Designing a helical minibinder against an Adineta t-SNARE protein

A lone histidine stood out at this binding site, among helices lined with aliphatic side chains and edged with charges. It belonged to the target, a t-SNARE coiled-coil homology domain-containing protein from Adineta, and the binder facing it was a 70-residue design with two helices. All structures here were generated by a model, and the effects on binding were predicted from them rather than measured.

Target sequence: MEDLIEDTRRREYEIQSHCNEARTIGMETLYSLSHQGEQLKNIKTGLTTVDATLIDTKQNINRLKGVTQRVVDSVRMKFHRKVFSKILLSSTKKQRLVSTSSPQTRSSSPKLIRHNIPSTMSFPDGPIDATLDDFNNAIQSLKGIALEINDQLTIQAETIKDIQGQINHSTMSIEQQNTEIRKIYS

Starting binder: PKSSPSARKNALELLEIVKSLPKTLAKLKDEAKDSDSDSSSSLYKSANKIFNRVIEEIFDFLDFREEIEK

A model of the two together, with the target as the first chain:
Amino acid sequence: MEDLIEDTRRREYEIQSHCNEARTIGMETLYSLSHQGEQLKNIKTGLTTVDATLIDTKQNINRLKGVTQRVVDSVRMKFHRKVFSKILLSSTKKQRLVSTSSPQTRSSSPKLIRHNIPSTMSFPDGPIDATLDDFNNAIQSLKGIALEINDQLTIQAETIKDIQGQINHSTMSIEQQNTEIRKIYS
Amino acid sequence: PKSSPSARKNALELLEIVKSLPKTLAKLKDEAKDSDSDSSSSLYKSANKIFNRVIEEIFDFLDFREEIEK
């Protein structure tokens, strides 16, 4: 009986250790996704500026079309290179977000655990095994991290779709305006 | 017994969330560009691996405790 109790505690300790590792890697993933999210937001803001620039007068539009096309091409290249290859590989050499990022950087702080779990946990008060309570808390922490990763992936997928649509729309507008201007200047 | 069913319920919820992560990542990759054949983040890959391993260990442990309590 005591051998079985000791074996049980050893297994629980090992699982807690692996839960802590999962939490660390999950938080690093969240920080990487949050950084990608800021890059995507900046790209989207830049594309809004491009669209506003396309409204100018015909003469200014000719000059801006040249600059605008270079910006759109640059954004497309950054998209291709950074979003697929490097942002998803965010730890390109040694960035594990261990160096300075707090786990309480806003994305980990939203308390998804609060949204889903705190009031609905139904474990009895005072189980004799306090390790089981710690175990449930570790599971809840991992749930929060996994939910936030999923939310970030979903939001970024939608943002990328919007950016690609905006790039395509801006490109078509430039081509249409070029055609119109060539007709005017015969 | 009450703690064990609660832990099992919580582990099932974690498993469902973790199962959805590859699907959501695939949606992100589709939206960004399909032509990158090999663009999985090493951090995401590591997180997915450790989460699934821990979930499996949790279920095995809960099954072990239930057998002892019989």

Each candidate was made from the parent sequence, meaning the best design up to that point, and was compared with it. Mutations were always in the binder.

1. The first candidate changed Lys29 to Ala in helix 1, where the lysine had no lasting contact with the target. It was predicted to bind worse, and the alanine version could not be placed reliably on the target. Direct contacts did not explain the loss, although an exposed lysine may help a helix through charge interactions within the binder itself.

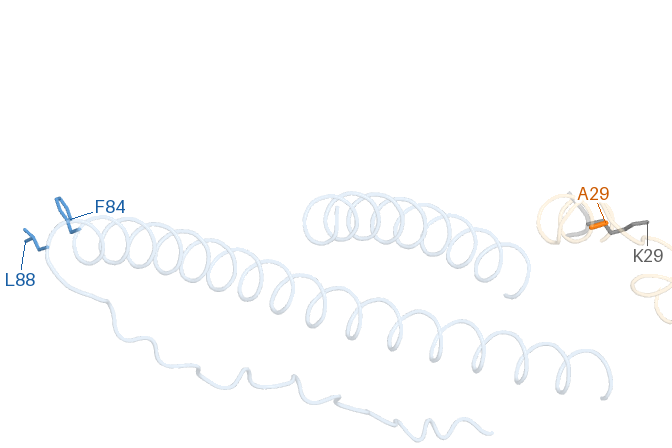
Lys29 to Ala, with the old side chain in gray, the new one in orange, and target Phe84 and Leu88 in blue. The close-ups each come from a single predicted structure, whose polar contacts are dashed; the discussion ignores those that don't recur across predictions.

2. Arg65 to Ile altered a helix 2 residue that only grazed target Glu12 and Leu132. The modelled interaction got much weaker, with no dependable binding geometry. Such light contacts offered little explanation. One possibility was that isoleucine, which branches close to the backbone, suited this stretch of helix poorly.

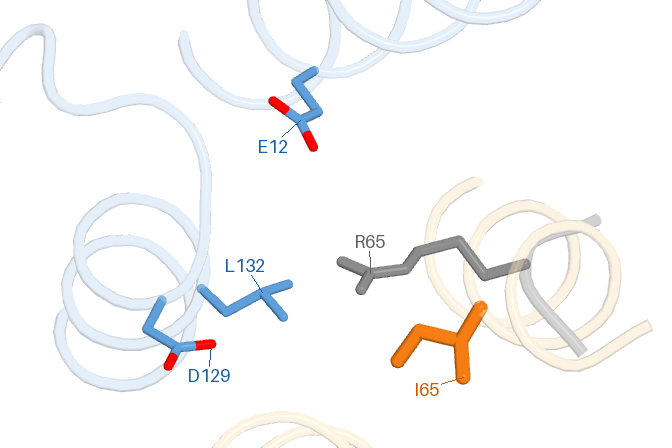
Arg65 to Ile, shown with target Glu12, Asp129 and Leu132.

3. In helix 2, Glu57 to Leu replaced a side chain that lay against the site's histidine, target His18, and hydrogen-bonded to it. This candidate was predicted to bind far worse, and its position on the target became uncertain. Leucine is of similar size but its side chain cannot accept a hydrogen bond, so the histidine probably needed a polar partner.

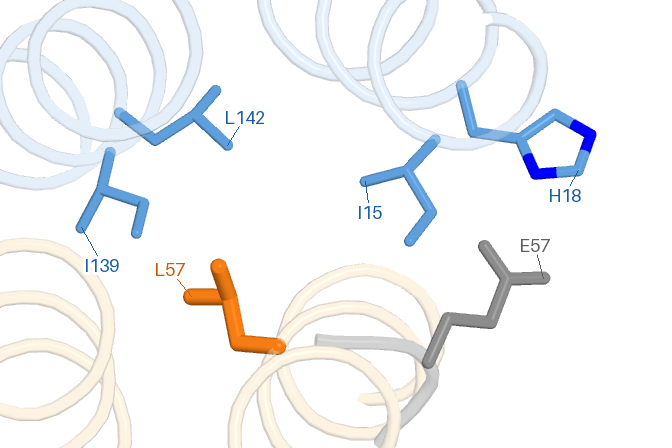
Glu57 to Leu, overlaid on the parent's pose beside target Ile15, His18, Ile139 and Leu142.

4. Ile17 to Phe came at a helix 1 position nestled against target Lys143, Ala146 and Leu147. Predicted binding fell sharply, and no trustworthy complex emerged. The likely reason was shape, since a rigid aromatic ring needs more room than closely packed helices tend to leave.

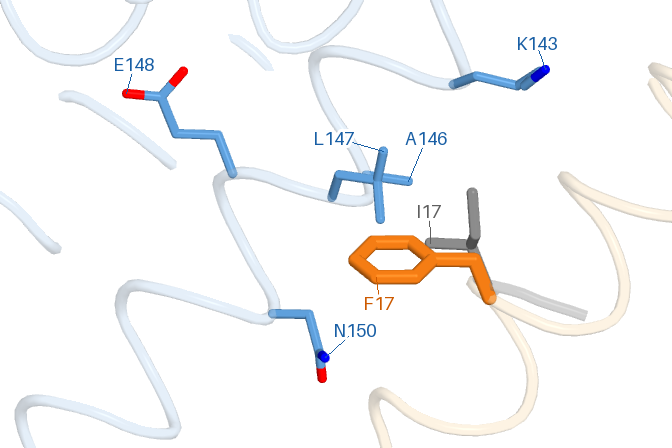
Ile17 to Phe, overlaid on the parent's pose beside target Lys143, Ala146, Leu147 and Asn150.

5. This candidate combined Leu14 to Val and Glu31 to Gln in helix 1 with Ala47 to Lys in helix 2. Leu14 had rested on target Ile139, Leu142 and Lys143. Glu31 had met target Ala157, Ile160 and Lys161, with a backbone hydrogen bond to Gln164, while Ala47 had brushed target Ile25, Gly26 and Thr29. The modelled interaction became far weaker and lacked a reliable arrangement. Valine may have left a gap, or lysine may have crowded a tight spot, but the effects could not be separated.

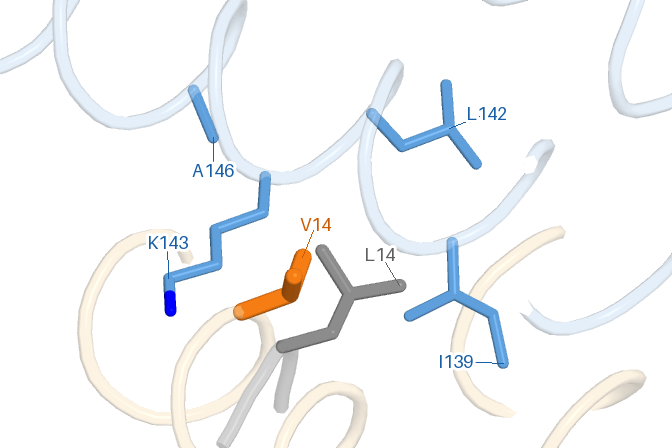
Leu14 to Val, shown with target Ile139, Leu142, Lys143 and Ala146.

6. Leu25 to His changed a helix 1 residue that leaned on target Leu153. The candidate was predicted to bind far better and became the parent sequence. Histidine kept the same partner, and new contacts appeared elsewhere: binder Tyr44 reached target Leu153, and binder Arg65 settled against target Ile128 and Leu132. The flat, partly polar ring may have shifted how both helices were seated, since its own contact did not account for so large a gain.

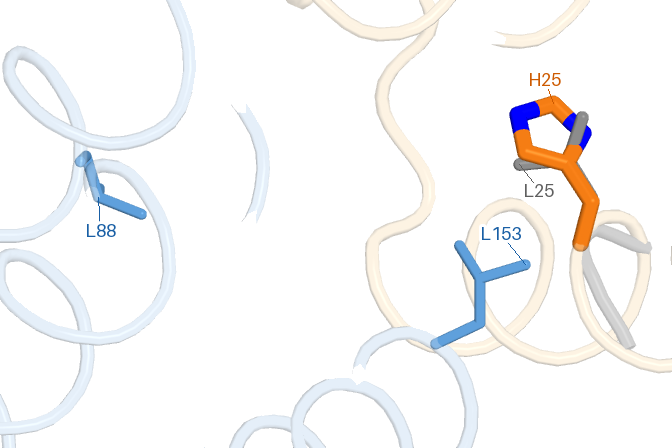
Leu25 to His, shown with target Leu88 and Leu153.

7. Ser46 to Tyr enlarged a helix 2 residue that had only skimmed target Ile25. Predicted binding stayed about the same, and the parent sequence was kept. Tyrosine made fuller contact with Ile25, but binder Leu43 lost its backbone hydrogen bond to target Thr29, and binder Ile50 and Phe51 drew away from target Glu21 and Ala146, respectively. The gain and the losses plausibly cancelled.

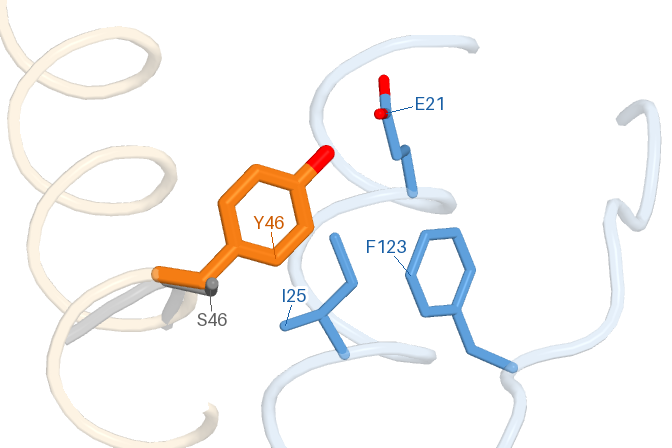
Ser46 to Tyr, shown with target Glu21, Ile25 and Phe123.

8. Ser3 to Ala in helix 1 was tried with Ala47 to Lys and Ile58 to Met in helix 2. Ser3 had lightly touched target Leu132, as Ala47 had target Ile25, Gly26 and Thr29, while Ile58 had sat against target Phe135 and Ile139. The result was a much weaker modelled interaction, without a convincing placement. Both candidates carrying Lys47 had now fared badly, which suggested limited room there, though neither isolated that mutation.

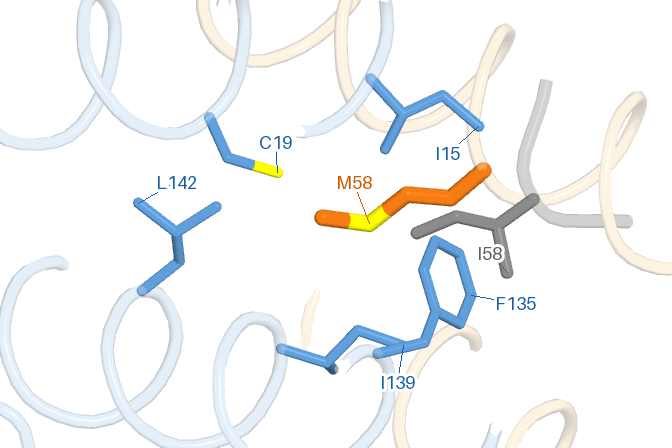
Ile58 to Met, shown with target Ile15, Cys19, Phe135, Ile139 and Leu142.

9. Next came His25 to Asp, Asp34 to Gln and Ile58 to Val. His25 had contacted target Leu153, Asp34 in the loop had no regular partner, and Ile58 had touched target Phe135 and Ile139. This combination was predicted to bind far worse. Asp25 scarcely reached Leu153, and Val58 kept only Ile139. Binder Tyr44 and Phe51 also lost target Leu153 and Ile145, respectively, although helix 2 gained contacts with target Ile15 and His18. Thinner packing at two hydrophobic patches was a likely cause.

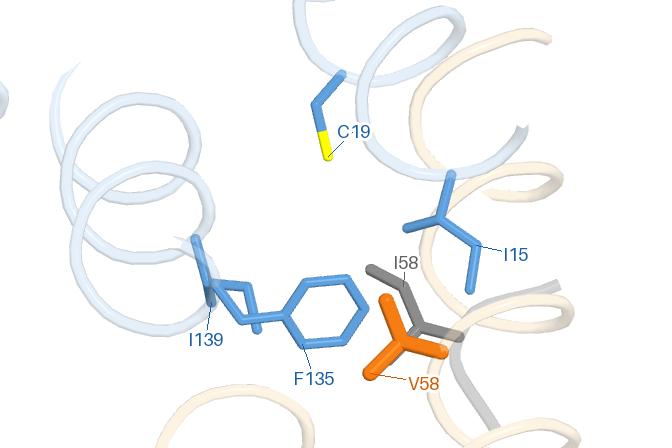
Ile58 to Val, shown with target Ile15, Cys19, Phe135 and Ile139.

10. Glu31 to Ile replaced a residue late in helix 1 that lay along target Ala157, Ile160 and Lys161. The modelled interaction got weaker. Isoleucine retained all three partners and added a backbone hydrogen bond to target Gln164. Elsewhere, binder Ala32 gained target Ile160, binder Phe51 traded target Ile145 for Ile149, and binder Arg65 lost target Ile128. These mixed changes gave no clear reason for the decline.

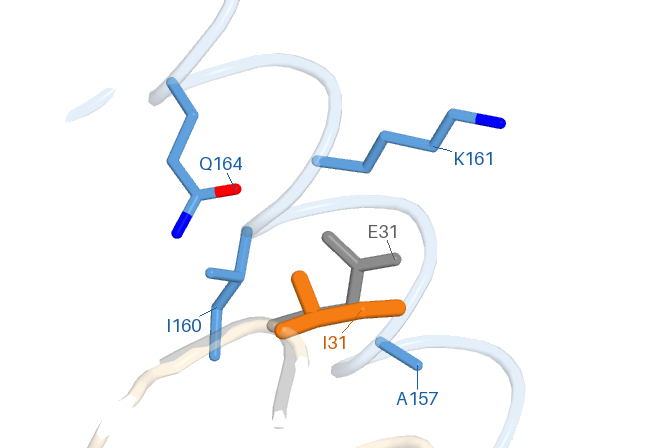
Glu31 to Ile, shown with target Ala157, Ile160, Lys161 and Gln164.

11. Thr24 to Asn in helix 1 accompanied Phe61 to Tyr and Phe64 to Arg in helix 2. Thr24 had hydrogen-bonded to target Asn150 and touched Leu153 and Thr154. Phe61 had lain among target Thr8, Arg11, Glu12, Ile15 and Phe135, and Phe64 against Thr8 and Arg11. The candidate was predicted to bind better, so all three mutations entered the parent sequence. Asn24 preserved the bond to Asn150, while Tyr61 kept most of the ring's packing and added a hydrogen bond to Glu12. Arg64 formed a salt bridge with target Asp7, despite lying near the like charge of Arg11. Pairing with these two acids probably helped, but no single mutation could be credited.

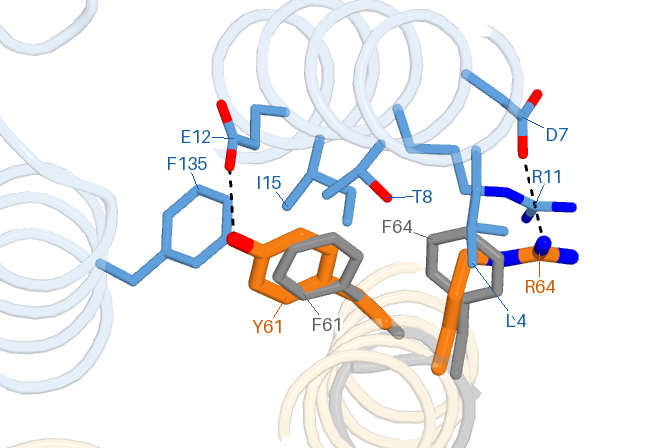
Phe61 to Tyr and Phe64 to Arg, shown with target Asp7, Thr8, Arg11, Glu12, Ile15 and Phe135.

12. Ala11 to Glu in helix 1 was combined with Leu43 to Ile and Glu57 to Arg in helix 2. Ala11 had grazed target Ile139, Leu43 had met target Glu28 and Thr29, and Glu57 had touched target Ile15 while bonding to His18. Predicted binding got much worse. Glu11 remained a marginal contact, and Ile43 lost the backbone hydrogen bond to Thr29. Arg57 found a salt bridge with target Glu14 but gave up the hydrogen bond to His18. That echoed candidate 3 and pointed to the value of the glutamate–histidine pair, though the other mutations may have contributed.

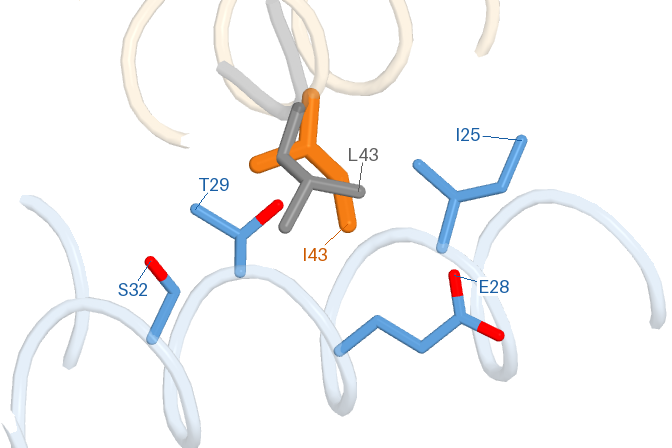
Leu43 to Ile, shown with target Ile25, Glu28, Thr29 and Ser32.

13. This candidate carried Ser4 to Ala in helix 1, plus Ser40 to Thr and Tyr44 to Val in helix 2. Ser40 had hydrogen-bonded to target Gln36. Ser4 had only faint contact with target Leu132, as did Tyr44, by this stage, with target Thr29 and Leu153. The modelled interaction got stronger, and the trio was carried forward. Ala4 stayed peripheral, Thr40 bonded to target Ser32 and touched Leu33, and Val44 fitted against both Thr29 and Leu153. Binder Arg53 also made a salt bridge with target Glu21. Compact branched side chains may have let this end of helix 2 sit more snugly.

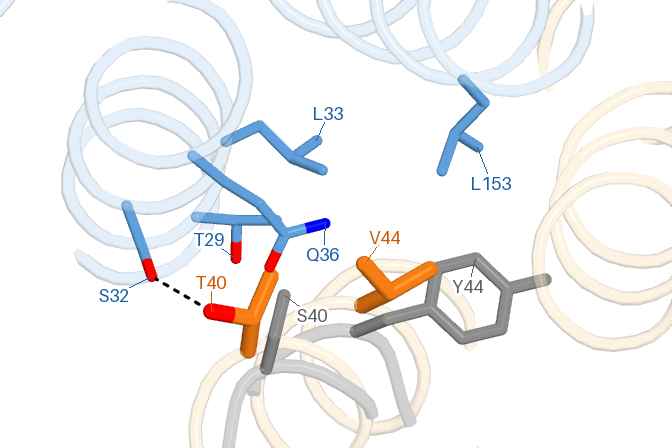
Ser40 to Thr and Tyr44 to Val, shown with target Thr29, Ser32, Leu33, Gln36 and Leu153.

14. Ser3 to Lys and Ser20 to Lys in helix 1 came with Lys33 to Gly in the loop. Ser3 had touched target Leu132 and hydrogen-bonded to Asp133, Ser20 had brushed target Asn150, and Lys33 had no consistent partner. Predicted binding was essentially unchanged, leaving the parent sequence in place. Lys3 formed a salt bridge with Asp133 and reached target Asp129, while the other two gained nothing. Swapping one polar link for another at the rim was probably an even trade.

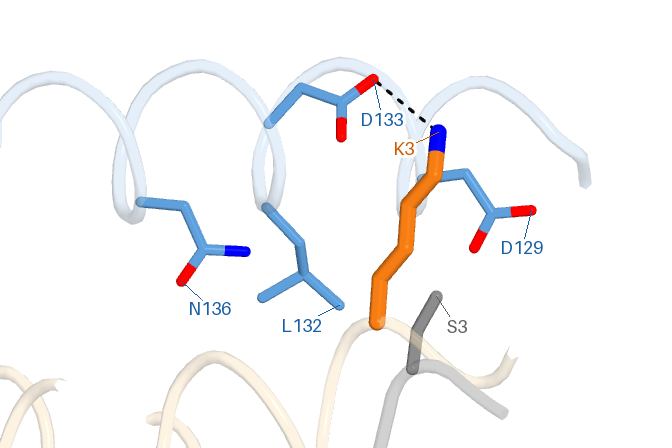
Ser3 to Lys, shown with target Asp129, Leu132, Asp133 and Asn136.

15. Ser20 to Lys appeared again, now with Glu31 to Val and Arg65 to Leu. Ser20 had skimmed target Asn150, Glu31 had contacted target Ala157, Ile160 and Gln164, and Arg65 had rested on target Leu132. The modelled interaction held about steady, and the mutations were not kept. Lys20 stayed marginal, Val31 added target Lys161, and Leu65 added target Ile128. Set beside candidates 2 and 10, this suggested that neither original charge was indispensable, at least in this background.

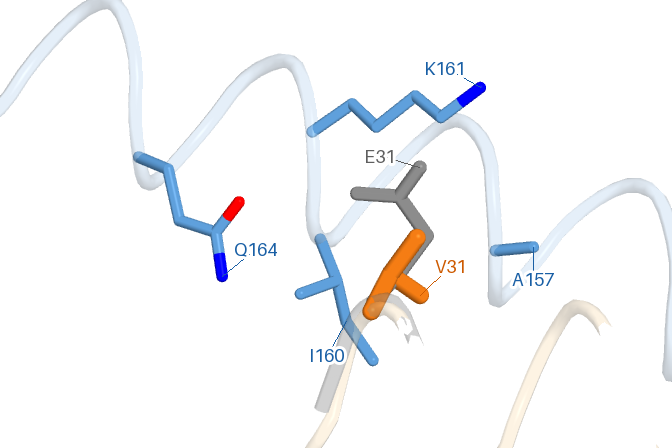
Glu31 to Val, shown with target Ala157, Ile160, Lys161 and Gln164.

16. Leu14 to Ile and Leu28 to Met in helix 1 were joined by Ile68 to Ala in helix 2. Leu14 had packed against target Ile139, Leu142 and Lys143, Leu28 against target Leu153, Gln156 and Ala157, and Ile68 against target Leu4. This candidate was predicted to bind far worse. Met28 kept its partners, but Ile14 lost Ile139 and Ala68 no longer reached Leu4. The salt bridge from binder Arg53 to target Glu21 also disappeared. Lost hydrophobic contact seemed the likeliest cause, with the share of each mutation unknown.

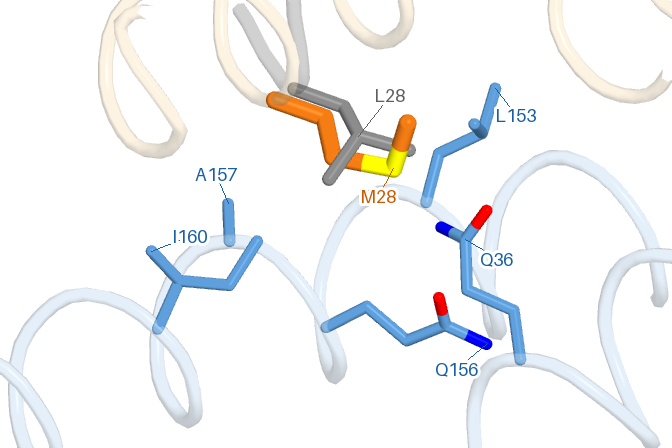
Leu28 to Met, shown with target Gln36, Leu153, Gln156, Ala157 and Ile160.

17. Leu43 to Val shortened a helix 2 residue that touched target Glu28 and Thr29 and made a backbone hydrogen bond to the latter. Predicted binding hardly moved, so the parent sequence stayed. Valine kept the bond and contact with Thr29 but let go of Glu28, and a little packing was lost elsewhere. The reach to Glu28 was apparently dispensable.

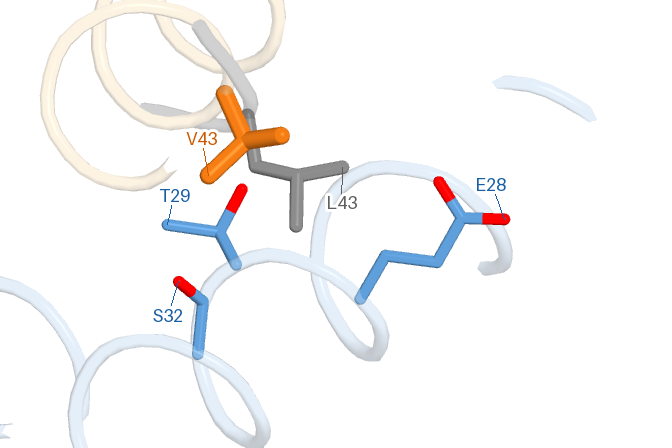
Leu43 to Val, shown with target Glu28, Thr29 and Ser32.

18. Ala7 to Asn and Asn24 to Gln in helix 1 were tried with Thr40 to His in helix 2. Ala7 had made a backbone hydrogen bond to target Asn136. Asn24 had bonded to target Asn150 and touched Leu153, and Thr40 had bonded to target Ser32 and touched Leu33. The modelled interaction got weaker, even though Asn7 bonded to the target backbone at Leu132 and Asn136, Gln24 to target Thr154, and His40 to target Ser32 and Gln36. Position 24 lost its link to Asn150 and position 40 its packing with Leu33, which may have outweighed the new bonds.

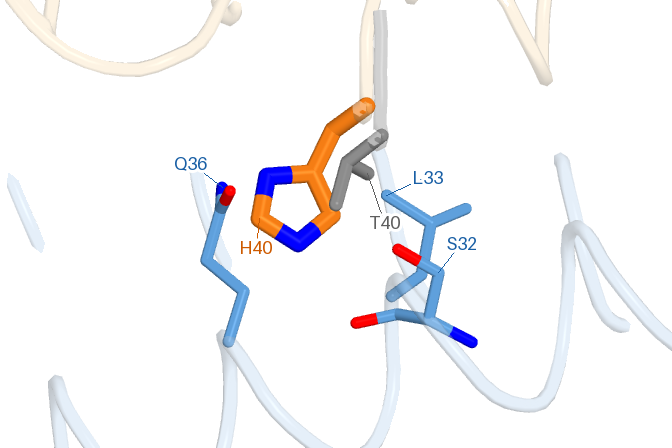
Thr40 to His, shown with target Ser32, Leu33 and Gln36.

The best design overall was candidate 13, which was predicted to bind far better than the start and had a confidently modelled interface. It carried Ser4 to Ala, Thr24 to Asn, Leu25 to His, Ser40 to Thr, Tyr44 to Val, Phe61 to Tyr and Phe64 to Arg.

Final binder: PKSAPSARKNALELLEIVKSLPKNHAKLKDEAKDSDSDSTSSLVKSANKIFNRVIEEIFDYLDRREEIEK

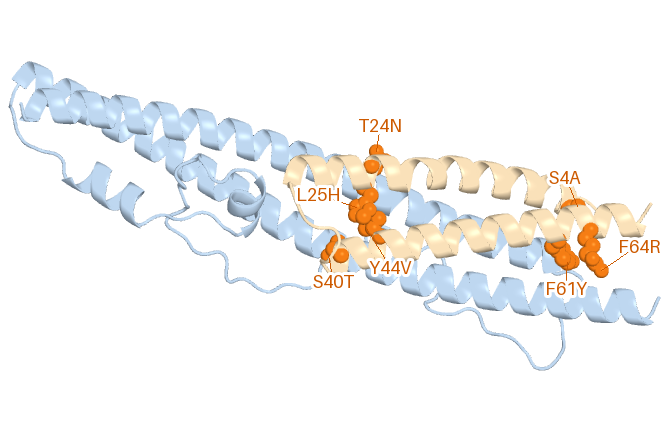
The whole final complex, with the target in pale blue, the binder in pale orange and the side chains that differ from the start as orange spheres.

Along helix 1, the predictions favored closely fitted aliphatic side chains, with binder Leu14 and Ile17 against the target stretch from Ile139 to Leu147. They also favored a short hydrogen-bonding residue at binder position 24 for target Asn150 and, most clearly, histidine at 25 beside target Leu153. Along helix 2, the preferred design had glutamate at 57 for target His18, and isoleucine at 58 and 68 for target Ile139 and Leu4. Compact residues at 40 and 44, and Tyr61 and Arg64 facing target Glu12 and Asp7, were favored as parts of combinations. Binder Ile50, Phe51 and Val54 packed the middle of the interface but were never varied.

The predictions argued against an aromatic ring at binder position 17, alanine at 29, isoleucine at 31 or 65, and replacing Glu57. Less directly, they disfavored lysine at 47 and reshaping Leu14 or Ile58. Added contacts at binder positions 3 and 46 brought no predicted gain, so the modelled preference was for intact hydrophobic packing with well-matched polar partners beside it.